The target is a GyrI-like domain-containing protein from Paenibacillus sonchi, possibly a single domain of the full protein. Its site combines an exposed strand edge, a helix rich in aromatic residues and neighboring loops. The binder is a 64-residue minibinder.

Target sequence: MGIRFITTISRNENIAMWQLFNQQIPDTFVGTRYGIFETGATCAADVFNPQSETTAFVGIEFPKEQPILRDMERKTICGGKYARFIHKGIVKDLMQTYHYIWGVWFPKSGYELDNRDDFECYTERFAGENIESSEIDIYFPIK

Starting binder: SEELEKFLRKKRKTKVIIIDGDDEIEKEEEFTLKDVIDNVKYLKEQGDYERVNLFFKYSYFEEL

A model of the two together, with the target as the first chain:
């Protein structure tokens, strides 16, 4: 259960949309939070630039058969093979982990990205944006 | 500068888990931002523009 939005690298809407989503969710809702990126549905990598629009989704894990809140949407994460990367550290450093994934890990691993959404998971191991012991899970679909 | 060099050479860690059905393969990985810069330069030198383009698409990188 969550909200869908358009974002770009040059004008990143993620923080604002997380704030909006959290304001709409009663404090009684607990569970894993997901930031899901439909990056594979955007333009091809050779024409992609900081102004390229990507659809993203921020939400919380929600029972399949339970009615969702007004003005929200369901999104299903596809099954299949994934590479999961655990970022340990502050949120400001998160992009450094992405730089490793795509600059070193994928080129050396022999794995190929599958045409499914990539996403971030915020579990109980996420302690806060400025906490060095905080963890964020990053998922990329692989073939 | 010394500050930039220290920033680029700072050791960083991530854990990688390959999830394939019931199988999970786990490995700790250590890296620096210099490792990233060097490997992207290597990919450019090899003419591997597909991987270079994927790097910029999925991991927004600003060189300082």
């Amino acid at each position: 259960m969550g909200i869908r939005f358009i974002t770009t690298i040059s004008r990143n809407e993620n923080i604002a949309m997380w704030q909006l989503f959290n304001q709409q969710i009663p404090d009684t809702f607990v569970g894993t939070r997901y930031g899901i990126f439909e990056t594979g549905a955007t333009c091809a990598a050779d024409v992609f630039n900081p102004q390229s629009e990507t659809t993203a989704f921020v939400g919380i894990e929600f029972p399949k058969e339970q009615p969702i809140l007004r003005d929200m949407e369901r999104k299903t994460i596809c099954g299949g093979k994934y590479a999961r990367f655990i970022h340990k550290g502050i949120v400001k450093d998160l992009m450094q982990t992405y730089h490793y994934i795509w600059g070193v890990w994928f080129p050396k691993s022999g794995y190929e990205l599958d045409n499914r959404d990539d996403f971030e998971c915020y579990t109980e191991r996420f302690a806060g944006e400025n906490i060095e012991s905080s963890e964020i899970d990053i998922y990329f679909p692989i073939k | 500068s010394e500050e930039l060099e220290k920033f680029l050479r700072k050791k960083r860690k991530t854990k990688v888990i390959i999830i394939d059905g019931d199988d999970e393969i786990e490995k700790e990985e250590e890296f620096t931002l210099k490792d990233v810069i060097d490997n992207v330069k290597y990919l450019k030198e090899q003419g591997d523009y597909e991987r270079v383009n994927l790097f910029f698409k999925y991991s927004y990188f600003e060189e300082l």

At the start, the binder's first strand pairs with the backbone of target Tyr82, Arg84 and Ile86. Its second strand and second helix cover the target helix around Tyr100, while its third helix lies between target Trp102 and the loop carrying Ala45. All structures and binding effects here come from computation, not measurement. Substitutions are always in the binder, and each trial is built on and compared with the best design so far.

## Trial 1: Asn53 and Lys57

Asn53 to Tyr with Lys57 to His is predicted to be very unfavorable for binding. In the third helix, position 53 moves from target Ala45 and Asp46 to Phe48, Asn49 and Pro50. His57 lacks the lysine's hydrogen bonds to the backbone of target Thr39 and Cys43, perhaps for want of reach. Either change could be responsible, and neither is kept.

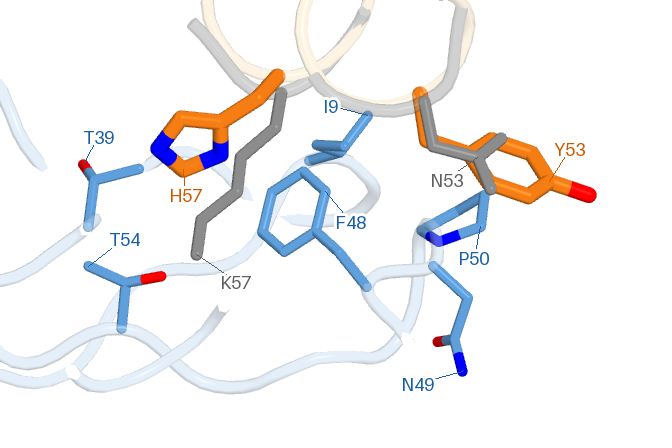
Lys57 to His and Asn53 to Tyr near target Thr39, Phe48 and Pro50, with the old binder overlaid on the new pose, old side chains gray, new ones orange and target residues blue. Here and below, any dashes link polar atoms that lie close in one sampled model; the description keeps to bonds found in a majority of the models.

## Trial 2: Asp20 and Phe31

With Asp20 to Arg and Phe31 to Met, predicted affinity is severely compromised. Asp20, in the first strand, forms a salt bridge with target Lys81; arginine, which shares the lysine's charge, finds no lasting partner. In the second strand, Met31 still meets target Tyr100 but trades Gln96 for Val104. The pair is dropped.

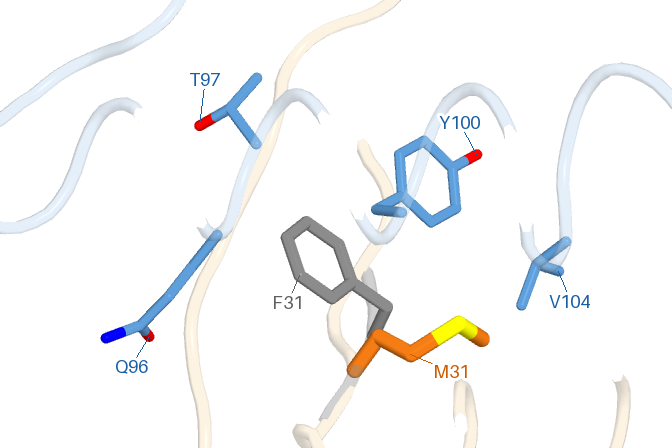
Phe31 to Met beside target Gln96, Tyr100 and Val104.

## Trial 3: Glu62

Once Glu62 to Val is in the sequence, affinity is expected to be about unchanged. Neither residue at this spot in the C-terminal tail engages the target steadily, which probably explains the indifference. Glu62 stays.

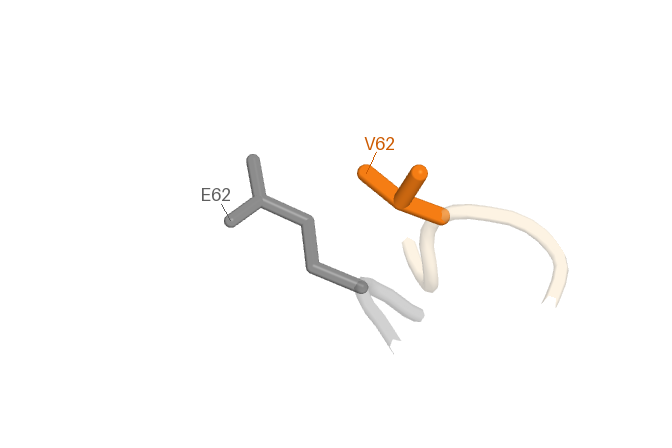
Glu62 to Val, with no target residue near enough to draw.

## Trial 4: Leu43 and Leu54

The variant with Leu43 to Met and Leu54 to Ile has lower computed affinity than the best design so far. Met43, in the second helix, preserves the contact with target Pro107. Ile54, in the third, keeps target Trp102 but loses Ala45, and binder Asn53 and Lys57 also lose some hold on that loop. Branching nearer the backbone may fit poorly here. Neither substitution is kept.

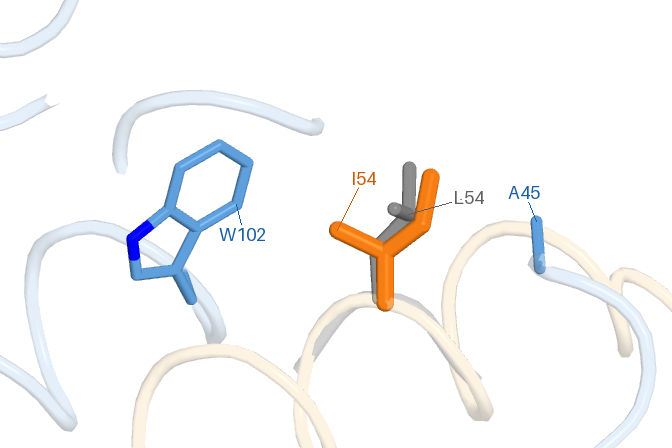
Leu54 to Ile with target Ala45 and Trp102.

## Trial 5: Phe31 and Phe56

Think of Phe31 to Gln with Phe56 to Val as a predicted downgrade to binding. Gln31 retains target Tyr100, but both it and binder Leu33 come away from target Gln96. Phe56, in the third helix, only grazes target Ile9, and valine makes no stable contact, so the missing ring at 31 seems the likelier cause. Both are discarded.

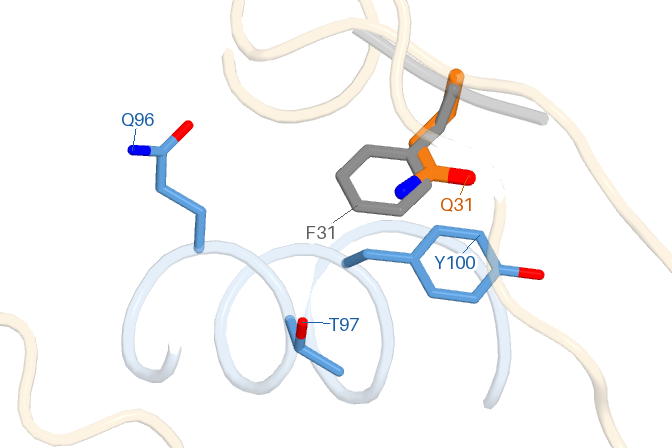
Phe31 to Gln near target Gln96, Thr97 and Tyr100.

## Trial 6: Asp35

Asp35 to Glu is modelled as roughly neutral for binding. The longer side chain rests against target Val104, which aspartate only brushes from the second helix. That contact apparently adds little, and Asp35 remains.

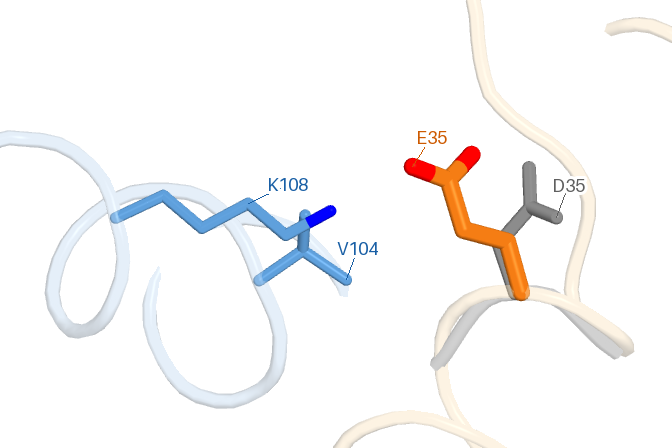
Asp35 to Glu beside target Val104 and Lys108.

## Trial 7: Glu29 and Leu54

For Glu29 to Arg with Leu54 to Gln, computed affinity is compromised. Arg29, in the second strand, lies against target Tyr100 without the glutamate's hydrogen bond. Gln54 keeps target Trp102 but loses Ala45, and binder Asn53 lets go of the same loop. A polar amide may suit this nonpolar spot poorly. The pair is not retained.

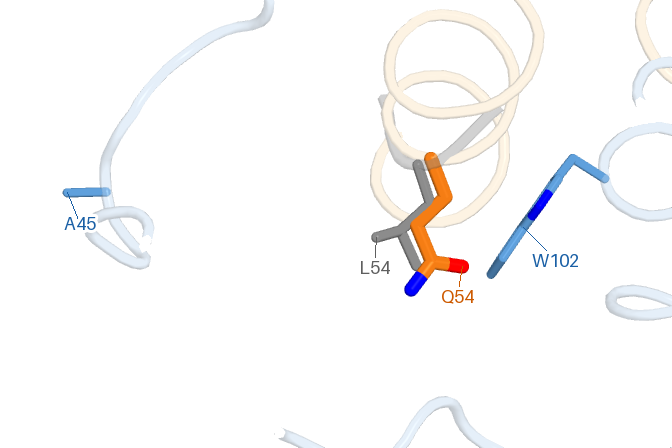
Leu54 to Gln with target Ala45 and Trp102.

## Trial 8: Thr14

With Thr14 to Phe in place, affinity is expected to be much lower. This first-strand position gives up a hydrogen bond to the backbone of target Ile86 and gains contact with Phe85 and Thr97. Meanwhile binder Phe31 and Leu33 lose target Gln96, and binder Val36 loses target Tyr100, suggesting that the ring wedges its neighbors off the helix. Thr14 stays.

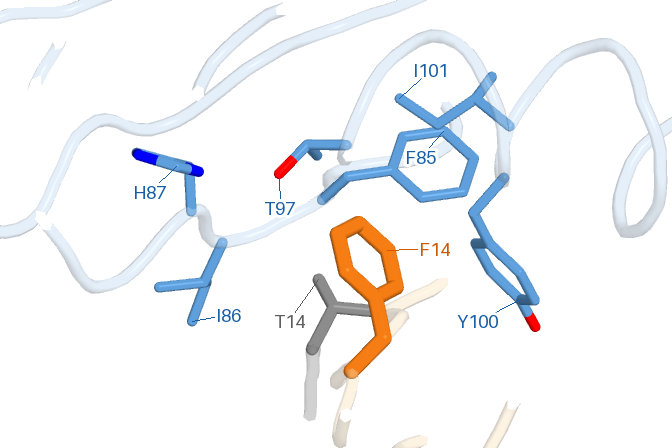
Thr14 to Phe among target Phe85, Ile86, Thr97 and Tyr100.

## Trial 9: Ile17 and Phe31

The variant carrying Ile17 to Glu and Phe31 to Val has lower predicted affinity. Glu17 preserves strand pairing and forms a salt bridge with target Arg84, but loses the isoleucine's nonpolar contact with Arg84 and Ile86. Val31 no longer reaches target Gln96. The new charge pair apparently cannot cover these losses, and both substitutions are dropped.

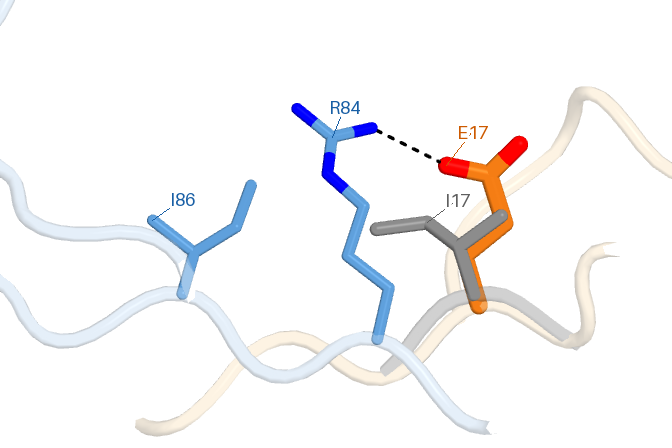
Ile17 to Glu beside target Arg84 and Ile86.

## Trial 10: Tyr58

Tyr58 to Ile amounts to a large downgrade in modelled binding. From the third helix, tyrosine spans target Thr39, Trp102, Leu113 and Phe140, whereas isoleucine reaches only Trp102. Binder Asn53 and Leu54 also lose target Ala45, so the ring probably both fills a pocket and steadies the helix. Tyr58 is retained.

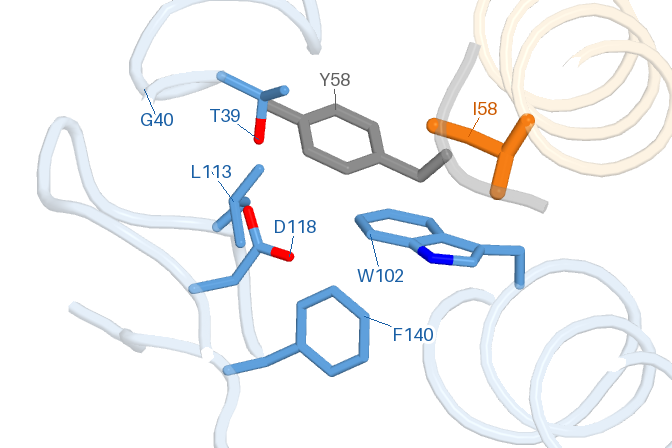
Tyr58 to Ile among target Thr39, Trp102, Leu113 and Phe140.

## Trial 11: Arg12 and Leu54

Arg12 to Leu with Leu54 to Phe is computed to be strongly unfavorable for binding. Leu12, in the first strand, touches target Asp93 and Gln96 but cannot replace the arginine's hydrogen bond to Gln96. Phe54 keeps target Trp102 and reaches Phe106 and Leu113, while it and binder Asn53 leave the Ala45 loop. The separate costs are unresolved, and neither is kept.

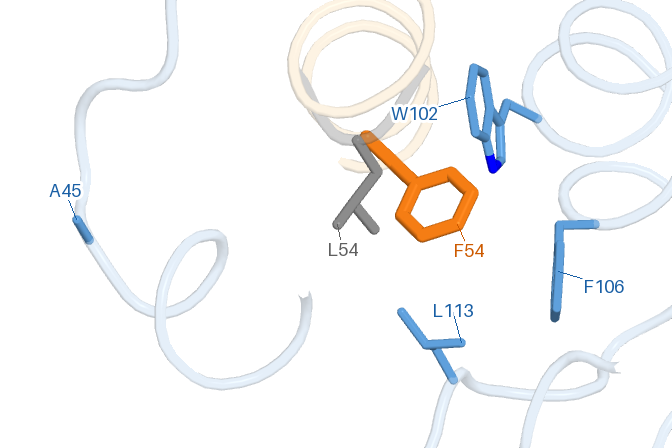
Leu54 to Phe near target Ala45, Trp102, Phe106 and Leu113.

## Trial 12: Ile17

For Ile17 to Leu, predicted affinity is essentially unaltered. Leucine keeps the backbone hydrogen bond and side-chain contact with target Arg84 but loses Ile86. Binder Glu26 gains a salt bridge to target Arg84 as binder Glu29 loses its hydrogen bond to target Tyr100, so the changes may cancel. Ile17 stays.

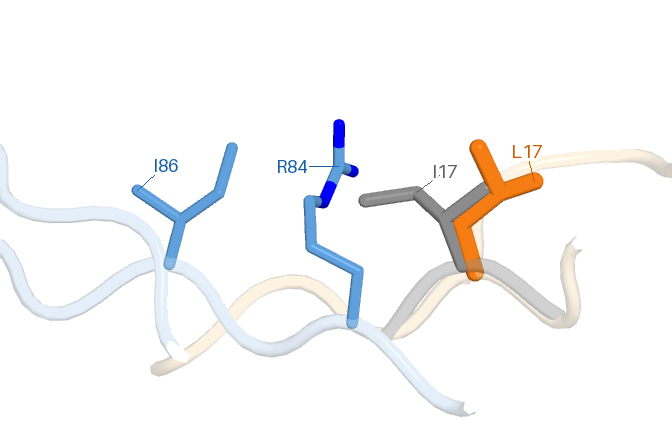
Ile17 to Leu beside target Arg84 and Ile86.

## Trial 13: Val16 and Lys57

Once Val16 to Tyr and Lys57 to Leu are introduced, affinity is expected to fall sharply. Tyr16 meets the same target residues as valine, Phe85 and Trp105, so its bulk may simply crowd the first strand. Leu57 stays near target Thr39 and Cys43, but its side chain cannot hydrogen-bond to their backbone. Both are discarded.

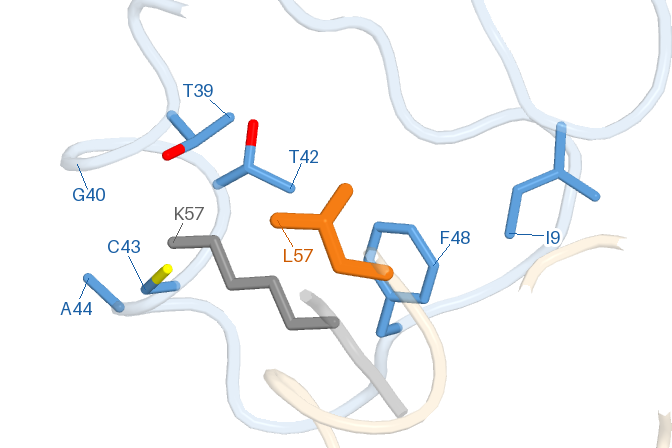
Lys57 to Leu near target Thr39, Cys43 and Phe48.

## Trial 14: Lys15 and Asp20

The variant with Lys15 to Trp and Asp20 to Trp has far lower modelled affinity. Trp15 maintains strand pairing with target Ile86 and adds contact with Lys88. Trp20 touches target Lys81 without a salt bridge. Trial 2 loses the same bridge, which suggests that the charge matters, although neither trial isolates it. The pair is dropped.

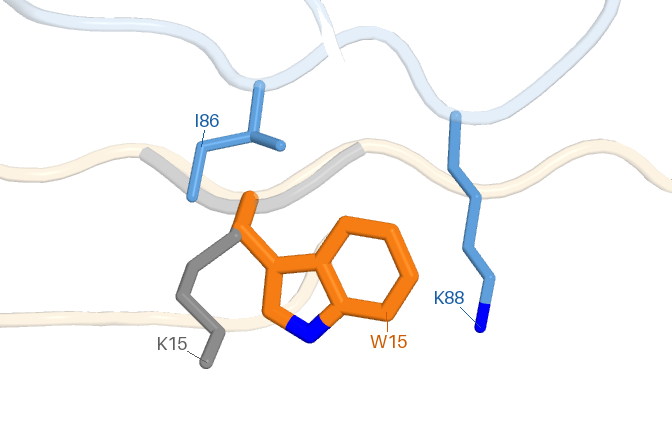
Lys15 to Trp beside target Ile86 and Lys88.

## Trial 15: Thr14 and Leu54

Think of Thr14 to Tyr with Leu54 to Tyr as a steep predicted downgrade. The original residues meet target Ile86 and Tyr100, and Ala45 and Trp102, respectively. The variant cannot be placed reliably on the target, so no new contacts are available to explain the result. The starting design remains the best design so far.

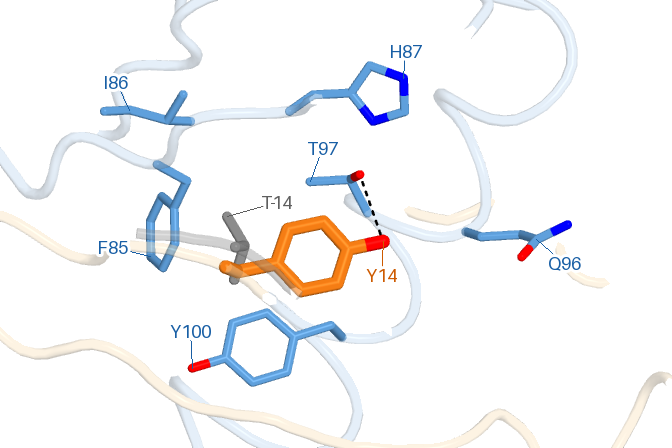
Thr14 to Tyr with target Phe85, Ile86, Thr97 and Tyr100.

## Trial 16: Phe31 and Phe61

Phe31 to Trp with Phe61 to Leu is predicted to be favorable for binding. Trp31 holds target Gln96 and Tyr100 and adds Thr97, while Leu61, in the tail, keeps the contact with target His99. The hydrogen bonds from binder Thr14 and Glu29 disappear, so they seem dispensable. Broader aromatic cover of the helix is a plausible reason for the gain, though Leu61 may contribute. Both are carried forward.

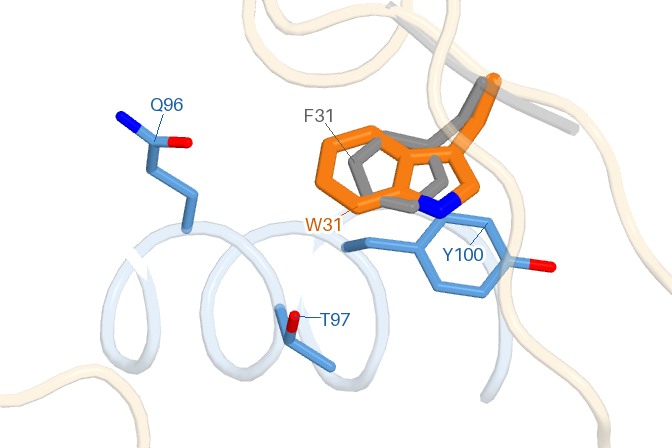
Phe31 to Trp against target Gln96, Thr97 and Tyr100.

## Trial 17: Glu62 and Glu63

With Glu62 to Val and Glu63 to Met, computed affinity is improved. Position 62 moves from target Pro50 to Leu94, Met95 and Tyr98, and its backbone hydrogen-bonds to Asn14. Position 63, previously unengaged, settles among target Asn14, Trp18, Gly35, Ile36 and Phe37, with a backbone hydrogen bond to Glu120. Binder Leu64 now reaches target Val91 and Tyr122, although binder Asn53 leaves the Ala45 loop.

Replacing the charges with nonpolar side chains probably lets the tail bury itself here. Val62 alone is neutral in trial 3, but on a different background, so the credit cannot go to Met63 alone. Both are carried forward.

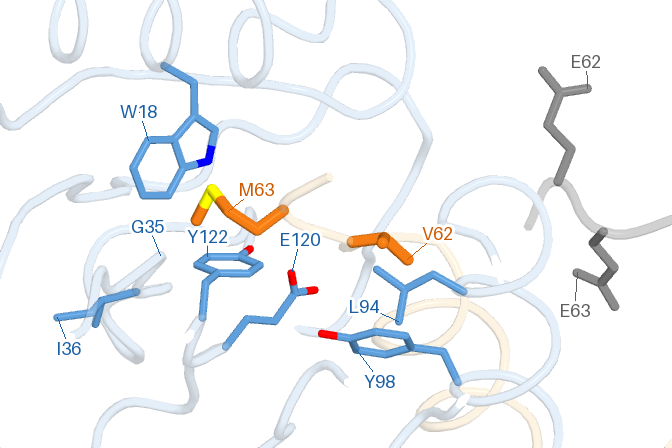
Glu63 to Met and Glu62 to Val near target Trp18, Ile36, Leu94, Tyr98 and Glu120, with the old binder overlaid on the new pose.

## Trial 18: Ser59

Once Ser59 to Gly is in the sequence, affinity is expected to be higher. Near the end of the third helix, serine rests against target His99, whereas glycine makes a backbone hydrogen bond to it. Binder Asn53 and Leu54 regain the target's Ala45 loop, while binder Met63 loses target Trp18. Removing the side chain may let the helix and tail seat together more easily. Gly59 is kept.

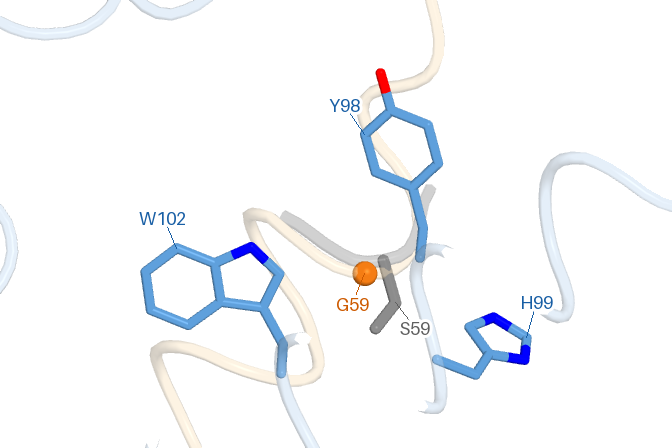
Ser59 to Gly beside target Tyr98, His99 and Trp102.

## The final design

The best design overall combines Phe31 to Trp, Ser59 to Gly, Phe61 to Leu, Glu62 to Val and Glu63 to Met. It is predicted to bind far better than the start, with a confidently modelled interface.

Final binder: SEELEKFLRKKRKTKVIIIDGDDEIEKEEEWTLKDVIDNVKYLKEQGDYERVNLFFKYGYLVML

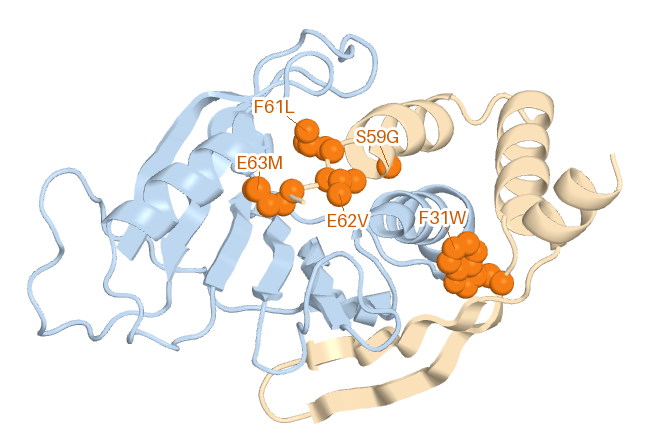
The whole final complex, with the target pale blue, the binder pale orange and side chains that differ from the start as orange spheres.

## What this target wants

Along the target's strand edge, the predictions favor backbone pairing through binder positions 15, 17 and 19, compact residues at 14 and probably 16, and isoleucine or leucine at 17. An acid at 20, facing target Lys81, also appears useful. Over target Gln96, Thr97 and Tyr100, they favor a large aromatic residue at binder position 31, though all the evidence there comes from paired substitutions.

In the binder's third helix, they favor Leu54 between target Ala45 and Trp102, a long hydrogen-bond donor such as Lys57, the ring of Tyr58 and glycine at 59. Beyond it, they favor a nonpolar tail from 61 to 64, lying against target Phe37, Leu94, Tyr98 and Tyr122.

The clearest things to avoid are an aromatic ring at binder position 14 and loss of the ring at 58. Designs that replace Asp20, Leu54 or Lys57, or remove the ring at 31, are also predicted to bind less well, always alongside another substitution. Several weaker variants gain contacts locally while losing them nearby, so each substitution is best judged across the whole interface.